# Reshaping a minibinder against an OB-fold lipoprotein

The target is a putative OB-fold lipoprotein from Xanthomonadaceae, or possibly one domain of it.

Target sequence: MSPISTLLILAAAAHAQPPLAVDSTVLLAAYTRDADAADRRYMGQRLRVTGVVAEEPALYRRSPLLALEGTGIHDRPVAVLDPARKEELAGLRTGQQVTLDCLGNGHVSSTPMLKNCTLVHTAP

Starting minibinder, 85 residues: MKKLEKLSDIDKASEFDSLEEFLEAMKEVVAKRPNVTLDSMMDSDGDIYISLKKKDGETAILVVEVEDGEVDVSATGPGFNLDDN

Here is the predicted structure of the unmutated complex.
């Protein structure tokens, strides 16, 4: 086995890292408790976020937003959807559970922000 | 300098000459609304994320970006009435 083959294996493994799974309410609670600590854990990380649709996305926008339930009507994580795949979100309704692959993107106030989000799964 | 008459005029963002001009107009129109406050603003890779809070505690999030020299805005909730007083 040549050294070149070993390097390729390591590079492939690094690109295949699984996303960090997190519930939207857990994400909100972390940012509410200590936003700096939450940023150290989630910002810039690939996240697999599961949550309930709090507000349907406006797909006519270039980069639609999907609000997920947190702990109330004013505490909602917000996912910015990947514009190239936004049509996959057609038909989402308030109250529907979804799982998204996103990048963590910090926060505004206590609102966790997610970007480049794509749909992985919807609950039946 | 162009102005926003209402918060719901964010669909007119492309009529502004620059991101900075739009953001200033946004701050001015929010300041005129007693039921809405600008809670915070963040820059993420050239996009501007804005948190607006309504008097009842409801939060609207705006994402402002520039594409091909035009300002574009996405917002949470078509049902969020930015003109409420």
């Amino acid at each position: 086995m040549s050294p070149i083959s070993t390097l390729l294996i390591l590079a492939a493994a690094a690109h295949a890292q699984p996303p960090l799974a997190v519930d939207s309410t857990v994400l909100l609670a972390a940012y509410t408790r200590d936003a700096d600590a939450a940023d150290r854990r989630y910002m810039g990380q690939r996240l697999r976020v599961t949550g309930v649709v709090a507000e349907e996305p406006a797909l006519y926008r270039r980069s639609p937003l999907l609000a997920l339930e947190g702990t109330g009507i004013h505490d909602r994580p917000v996912a910015v959807l990947d514009p190239a795949r936004k049509e996959e979100l057609a038909g989402l309704r308030t109250g529907q559970q979804v799982t998204l692959d996103c990048l963590g993107n910090g926060h505004v106030s206590s609102t966790p922000m997610l970007k480049n989000c794509t749909l992985v799964h919807t609950a039946p | 300098m162009k102005k926003l008459e209402k918060l719901s005029d964010i669909d007119k963002a492309s009529e502004f000459d620059s991101l900075e001009e739009f953001l200033e107009a946004m701050k001015e129109v929010v300041a005129k609304r007693p039921n809405v406050t600008l809670d915070s603003m963040m820059d993420s890779d050239g996009d501007i994320y804005i948190s607006l809070k309504k008097k009842d505690g409801e939060t609207a999030i705006l994402v402002v970006e520039v594409e091909d020299g035009e300002v574009d805005v996405s917002a949470t909730g078509p049902g969020f009435n930015l003109d409420d007083n």

Nothing here comes from the bench: the structures and all effects on binding are computed predictions.

The binder lays four strands across the target. In the middle, its Y49, I61, V63 and T76 cover a largely nonpolar patch formed by target L65, V78, T111 and M113. On one flank, binder D11, E65 and E67 pair with R61 and R62 in a target loop, while binder S74 hydrogen-bonds to the backbone of target S63. On the other, the first strand and the loop after it meet target N105, H107, S109 and K115. This is our first working design.

## Mutant 1

We swap E to S at position 67, where the third-strand glutamate forms a salt bridge with target R62. Against the target, the serine form is predicted to perform on a par with the working design, so it is set aside. S67 still rests against that arginine, which suggests the charge pair is dispensable.

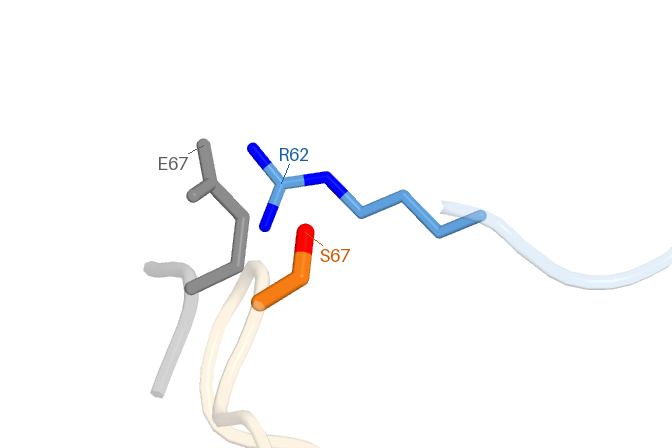
E to S at position 67, with the old side chain gray, the new one orange and target R62 blue. In every panel, a dashed line is a polar contact in that particular model; only those that persist from model to model count as bonds in the text.

## Mutant 2

Two loop swaps come together, S to L at position 44 and P to F at position 78. The serine hydrogen-bonds to target N105, and the proline grazes target E55. Taken as a pair, they appear to favor binding in the model, and both enter the working design. L44 only brushes target N105 and V108, F78 remains marginal, and some contacts with target H107, V108 and S109 disappear. The contacts do not explain the gain.

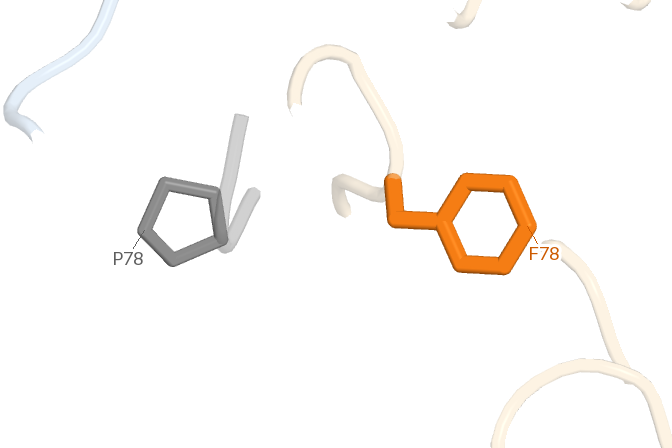
P to F at position 78, with the old binder laid onto the new pose and no target residue near enough to draw.

## Mutant 3

Next is A to G at position 75, a fourth-strand residue just within reach of target L65. Think of this as a neutral swap for predicted binding; the alanine stays. G75 makes a main-chain hydrogen bond with target L59, and binder F80 leans on the same leucine. Binder T76 loses a hydrogen bond to target E55, so the changes may cancel.

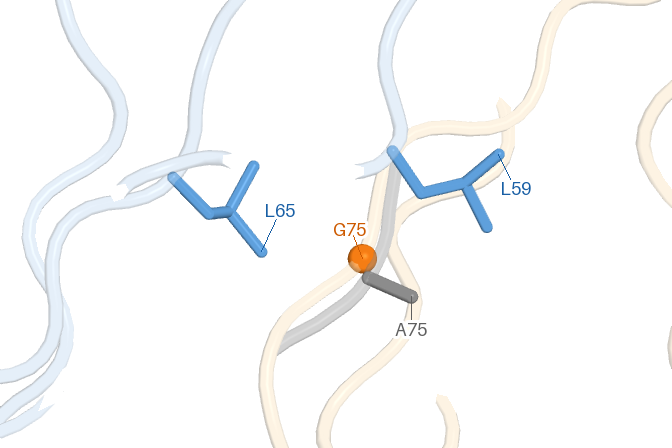
A to G at position 75, near target L59 and L65.

## Mutant 4

Here we evaluate E to R at position 65, reversing a third-strand charge that pairs with target R62. The result is a tighter predicted binder and becomes the working design. R65 hydrogen-bonds to target S63, while binder D68 takes up a salt bridge with target R62. Binder F80 and N81 also engage target R61 and E55, respectively. The benefit plausibly comes from this wider rearrangement.

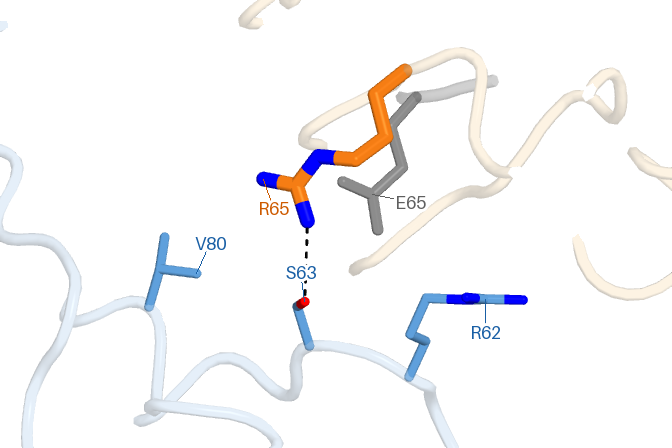
E to R at position 65, with target R62, S63 and V80.

## Mutant 5

This mutant combines E to K at position 58 with S to L at position 74. E58 skims target H74; S74, on the fourth strand, bonds to the backbone of target S63 and sits against target L65. This form is predicted to perform far worse than the working design and is dropped. The model cannot place it reliably, so there are no new contacts to read. Crowding at the serine's site is a reasonable suspicion, though the swaps are not separated.

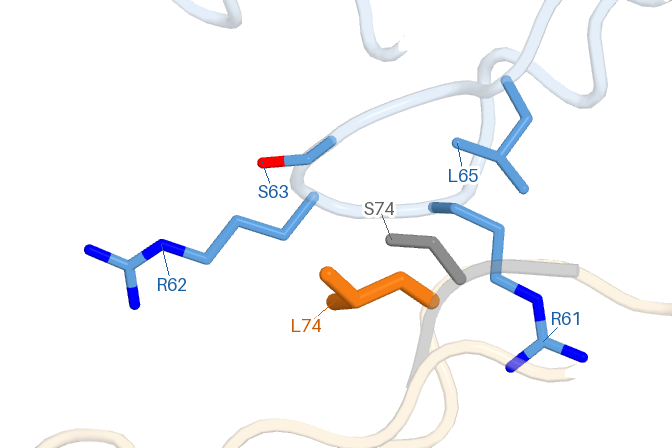
S to L at position 74, with target R61, R62, S63 and L65.

## Mutant 6

We try S to A at position 51, on the second strand at the fringe of target V108 and S109. Taken on its own, the swap appears to disfavor modelled binding, and we retain the serine. A51 makes the same faint contacts, but binder F80 and N81 let go of target R61, E55 and E56. Nothing local explains why the hydroxyl matters.

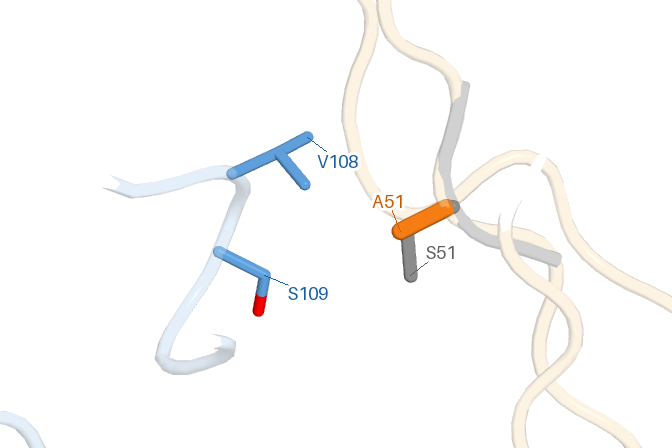
S to A at position 51, beside target V108 and S109.

## Mutant 7

Now D to E at position 39 accompanies S to Q at position 74. The old residues hydrogen-bond to target S109 and the target S63 backbone, respectively. Think of the pair as a predicted downgrade, which we discard. E39 preserves its bond, and Q74 reaches more of the target, including R61, P64 and the L65 backbone. However, binder Y49, R65 and F80 lose hydrogen bonds, so the longer glutamine may be accommodated at their expense.

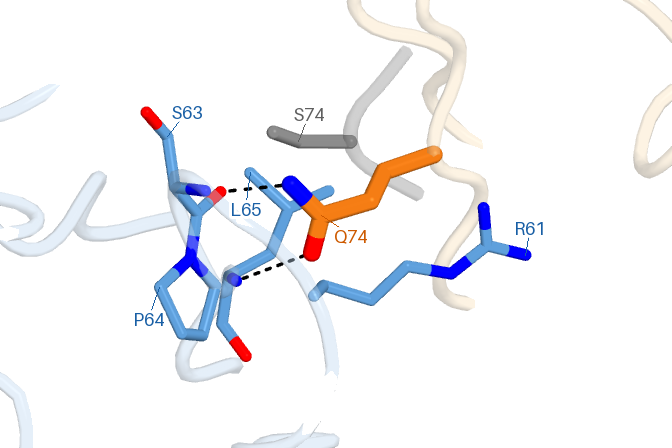
S to Q at position 74, among target R61, S63, P64 and L65.

## Mutant 8

Under evaluation are L to S at position 44, a reversion, and E to I at position 67. L44 hardly reaches target N105, and E67 now lies against target R62 without a salt bridge. The resulting binder is computed to be tighter, and both swaps are carried forward.

I67 keeps the packing and adds a hydrogen bond from its backbone to target R62, while S44 merely grazes target K115. Binder M41 settles onto target H107 and V108 as binder M42 withdraws, and binder D39 and F80 give up hydrogen bonds. A better-seated first strand could explain the gain, but neither swap can claim it alone.

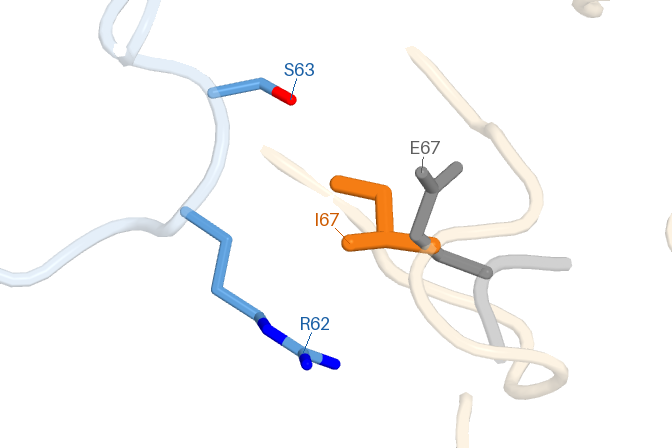
E to I at position 67, with target R62 and S63.

## Mutant 9

We make D to N at position 43 and E to K at position 70. D43, on the first strand, hydrogen-bonds to target N105 and pairs with target K115; E70, on the fourth, pairs with target R62. Against the target, this form is predicted to perform worse, so both acids stay. Neither replacement holds a lasting contact, and binder M41 leaves target H107 and V108. Losing charge complementarity on both flanks is the likely cost.

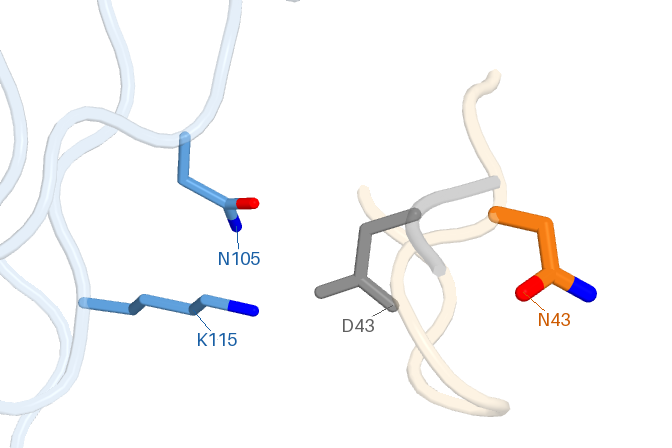
D to N at position 43, with target N105 and K115.

## Mutant 10

Here I to E at position 67 comes with G to N at position 77. The old residues use their backbones to hydrogen-bond to target R62 and E55, respectively. Together the swaps appear binding-neutral in the model and are not adopted. Both bonds survive, as does the packing at 67. Backbone contacts probably make these sites forgiving, and the result cautions against crediting isoleucine for the gain in mutant 8.

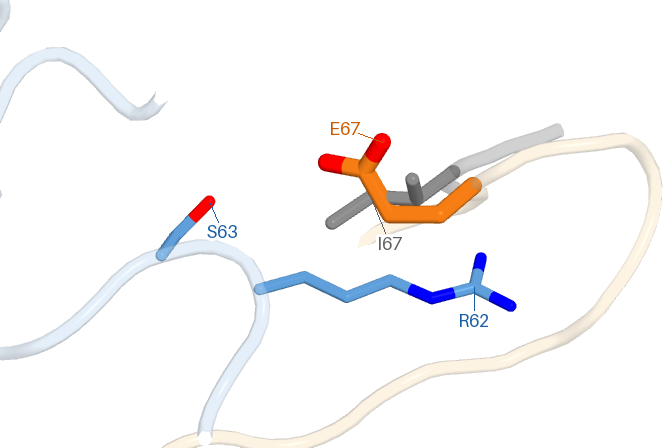
I to E at position 67, with target R62 and S63.

## Mutant 11

The swap is D to P at position 68, where a loop aspartate pairs with target R62. Think of it as a large downgrade to predicted binding; we keep D68. The proline has no stable target contact, and binder V63 parts from target V80, although binder K53 finds target S109 and S110. Beyond removing a charge, proline restricts the backbone and lacks an amide hydrogen, so it may distort the turn between the third and fourth strands.

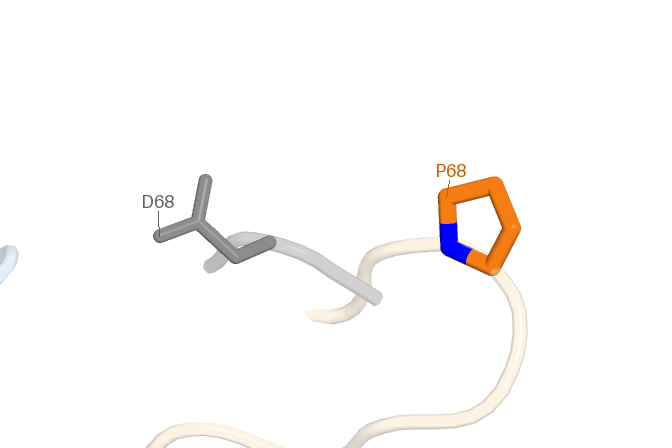
D to P at position 68, with the old binder laid onto the new pose and no target residue near enough to draw.

## Mutant 12

We pair D to W at position 45 with E to T at position 58. The loop aspartate forms a salt bridge with target K115, and the glutamate rests on target H74. The result is a looser predicted binder, which we leave behind. W45 lies against target M43 and G44, T58 scarcely meets the histidine, and binder M41 loses its packing. The new aromatic contact apparently cannot repay these losses.

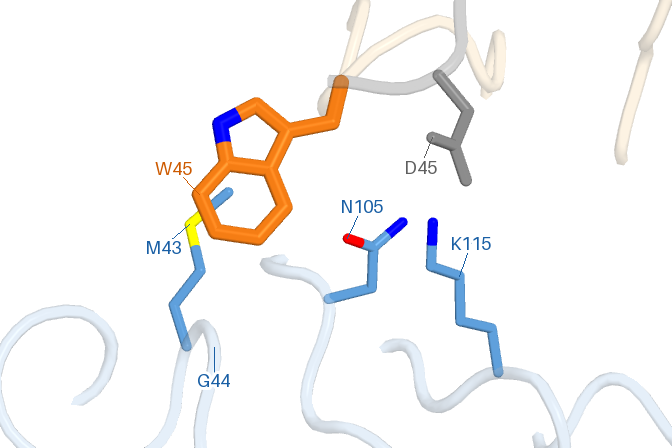
D to W at position 45, with target M43, G44, N105 and K115.

## Mutant 13

Next come K to E at position 53 and D to E at position 56. K53, on the second strand, pairs with target D75, while D56 brushes target H74 from a loop. This form is expected to perform about as well as the working design, which stands. E53 loses the salt bridge and E56 remains peripheral. Either that bridge contributes little, or new contacts compensate, such as binder D39 with target V108 and binder R65 with target P83.

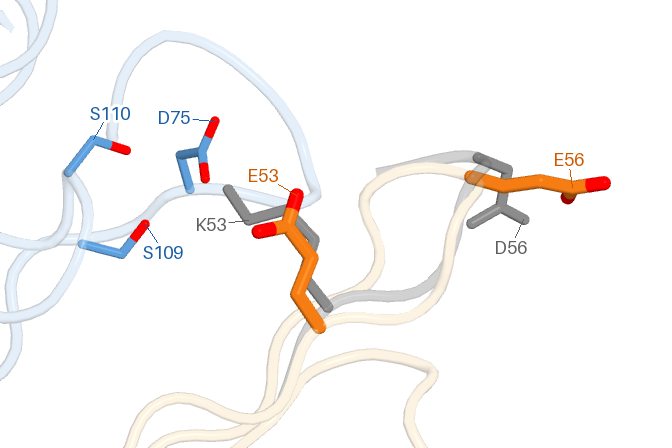
K to E at position 53 and D to E at position 56, with target D75, S109 and S110.

## Mutant 14

Both swaps lie on the third strand: I to V at position 61 and I to Q at position 67. I61 covers target V78, T111 and M113, and I67 contacts target R62. Taken together, they appear to disfavor computed binding and are rejected. Q67 still engages the arginine, but V61 no longer reaches target T111, and binder V63 loses target V80. Since position 67 has tolerated polar residues, thinner central packing is the likelier cause.

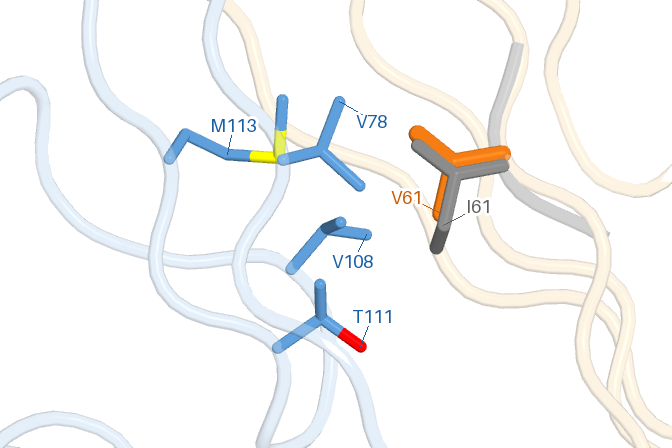
I to V at position 61, with target V78, V108, T111 and M113.

## Mutant 15

We revisit S to A at position 51 and S to L at position 74, now together. S51 sits against target V108, and S74 against target S63 and L65. Think of the combination as a downgrade in the model; both serines remain. The binder shifts, with L74 making main-chain bonds to target R62 and S63, while binder M41, Y49 and E58 lose contacts with target H107, V108 and H74, respectively. Bulk at 74 may force the move, but the alanine was already unfavorable alone.

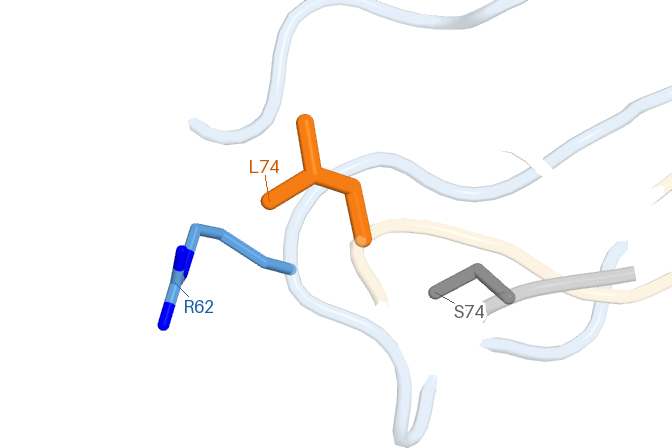
S to L at position 74 beside target R62, with the old binder laid onto the new pose.

## Mutant 16

We evaluate M to K at position 41 with E to K at position 58. M41 lies across target H107 and V108, and E58 against target H74. The mutant is predicted to bind about as tightly as the working design and does not replace it. K41 trades the packing for a hydrogen bond to the target N105 backbone, perhaps an even exchange. K58 keeps the histidine contact, and its tolerance here points toward the leucine as the trouble in mutant 5.

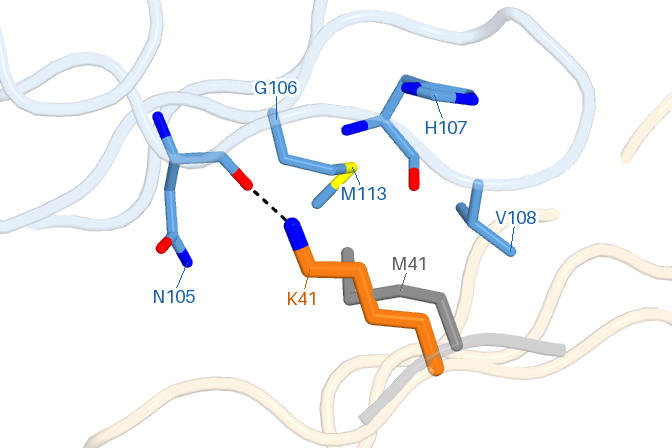
M to K at position 41, with target N105, H107 and V108 among the residues drawn.

## Mutant 17

These loop swaps are D to L at position 68 and F to I at position 78. D68 pairs with target R62, and F78 just grazes target E55. Jointly they appear neutral for predicted binding, leaving the working design unchanged. L68 gives up the salt bridge, while I78 gains packing and a backbone hydrogen bond with target E55, which may compensate. This suggests that proline's penalty at 68 involved more than lost charge.

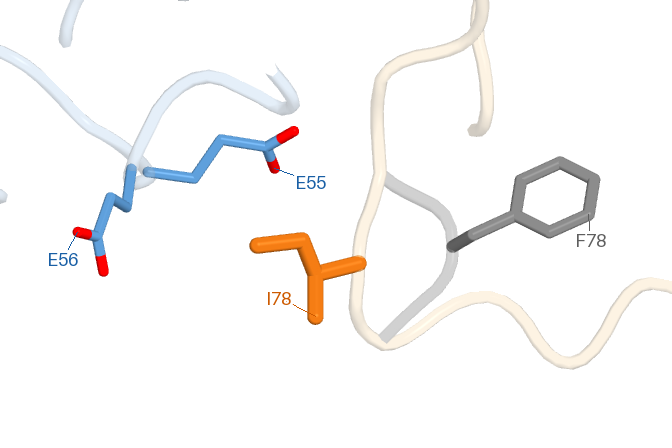
F to I at position 78, with target E55 and E56.

## The best design and what the target wants

The best design is mutant 8: MKKLEKLSDIDKASEFDSLEEFLEAMKEVVAKRPNVTLDSMMDSDGDIYISLKKKDGETAILVVRVIDGEVDVSATGFGFNLDDN

It differs from the start by E to R at position 65, E to I at position 67 and P to F at position 78. Its predicted binding is far better, and its interface is modelled with confidence. Only the arginine swap shows its benefit in isolation.

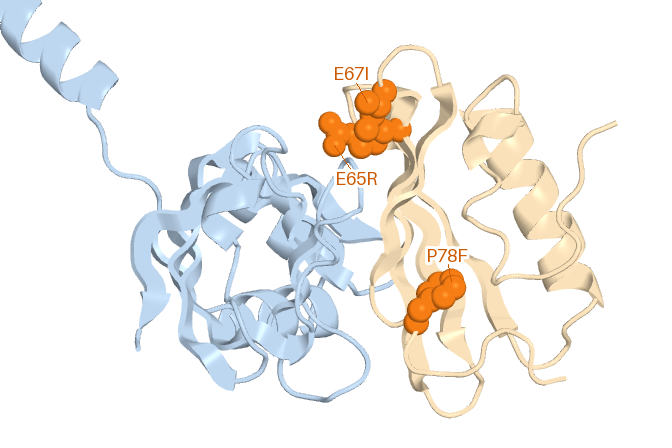
The whole final complex, target pale blue and binder pale orange, with side chains that differ from the start as orange spheres.

The predictions favor a well-filled nonpolar center, with binder Y49, I61, V63 and T76 covering target L65, V78, V80, V108, T111 and M113. Of these binder positions only 61 was varied, and the paired result argues for keeping isoleucine. They also favor serine at 51 and at 74. Every mutant with a larger residue at 74 fares worse, although each carries a second swap.

On the flanks, the predictions favor acids facing the target's basic residues: binder D43 and D45 toward target K115, and binder D68 and E70 toward target R62. That evidence comes mostly from paired swaps, and more acid is not always better, since position 65 prefers an arginine that bonds to target S63. Binder positions 41, 53, 56, 58, 67, 75 and 77 each tolerate some change. The moves the predictions discourage are proline at 68, bulk at 74, trimming the central packing and stripping away the acids that face target K115.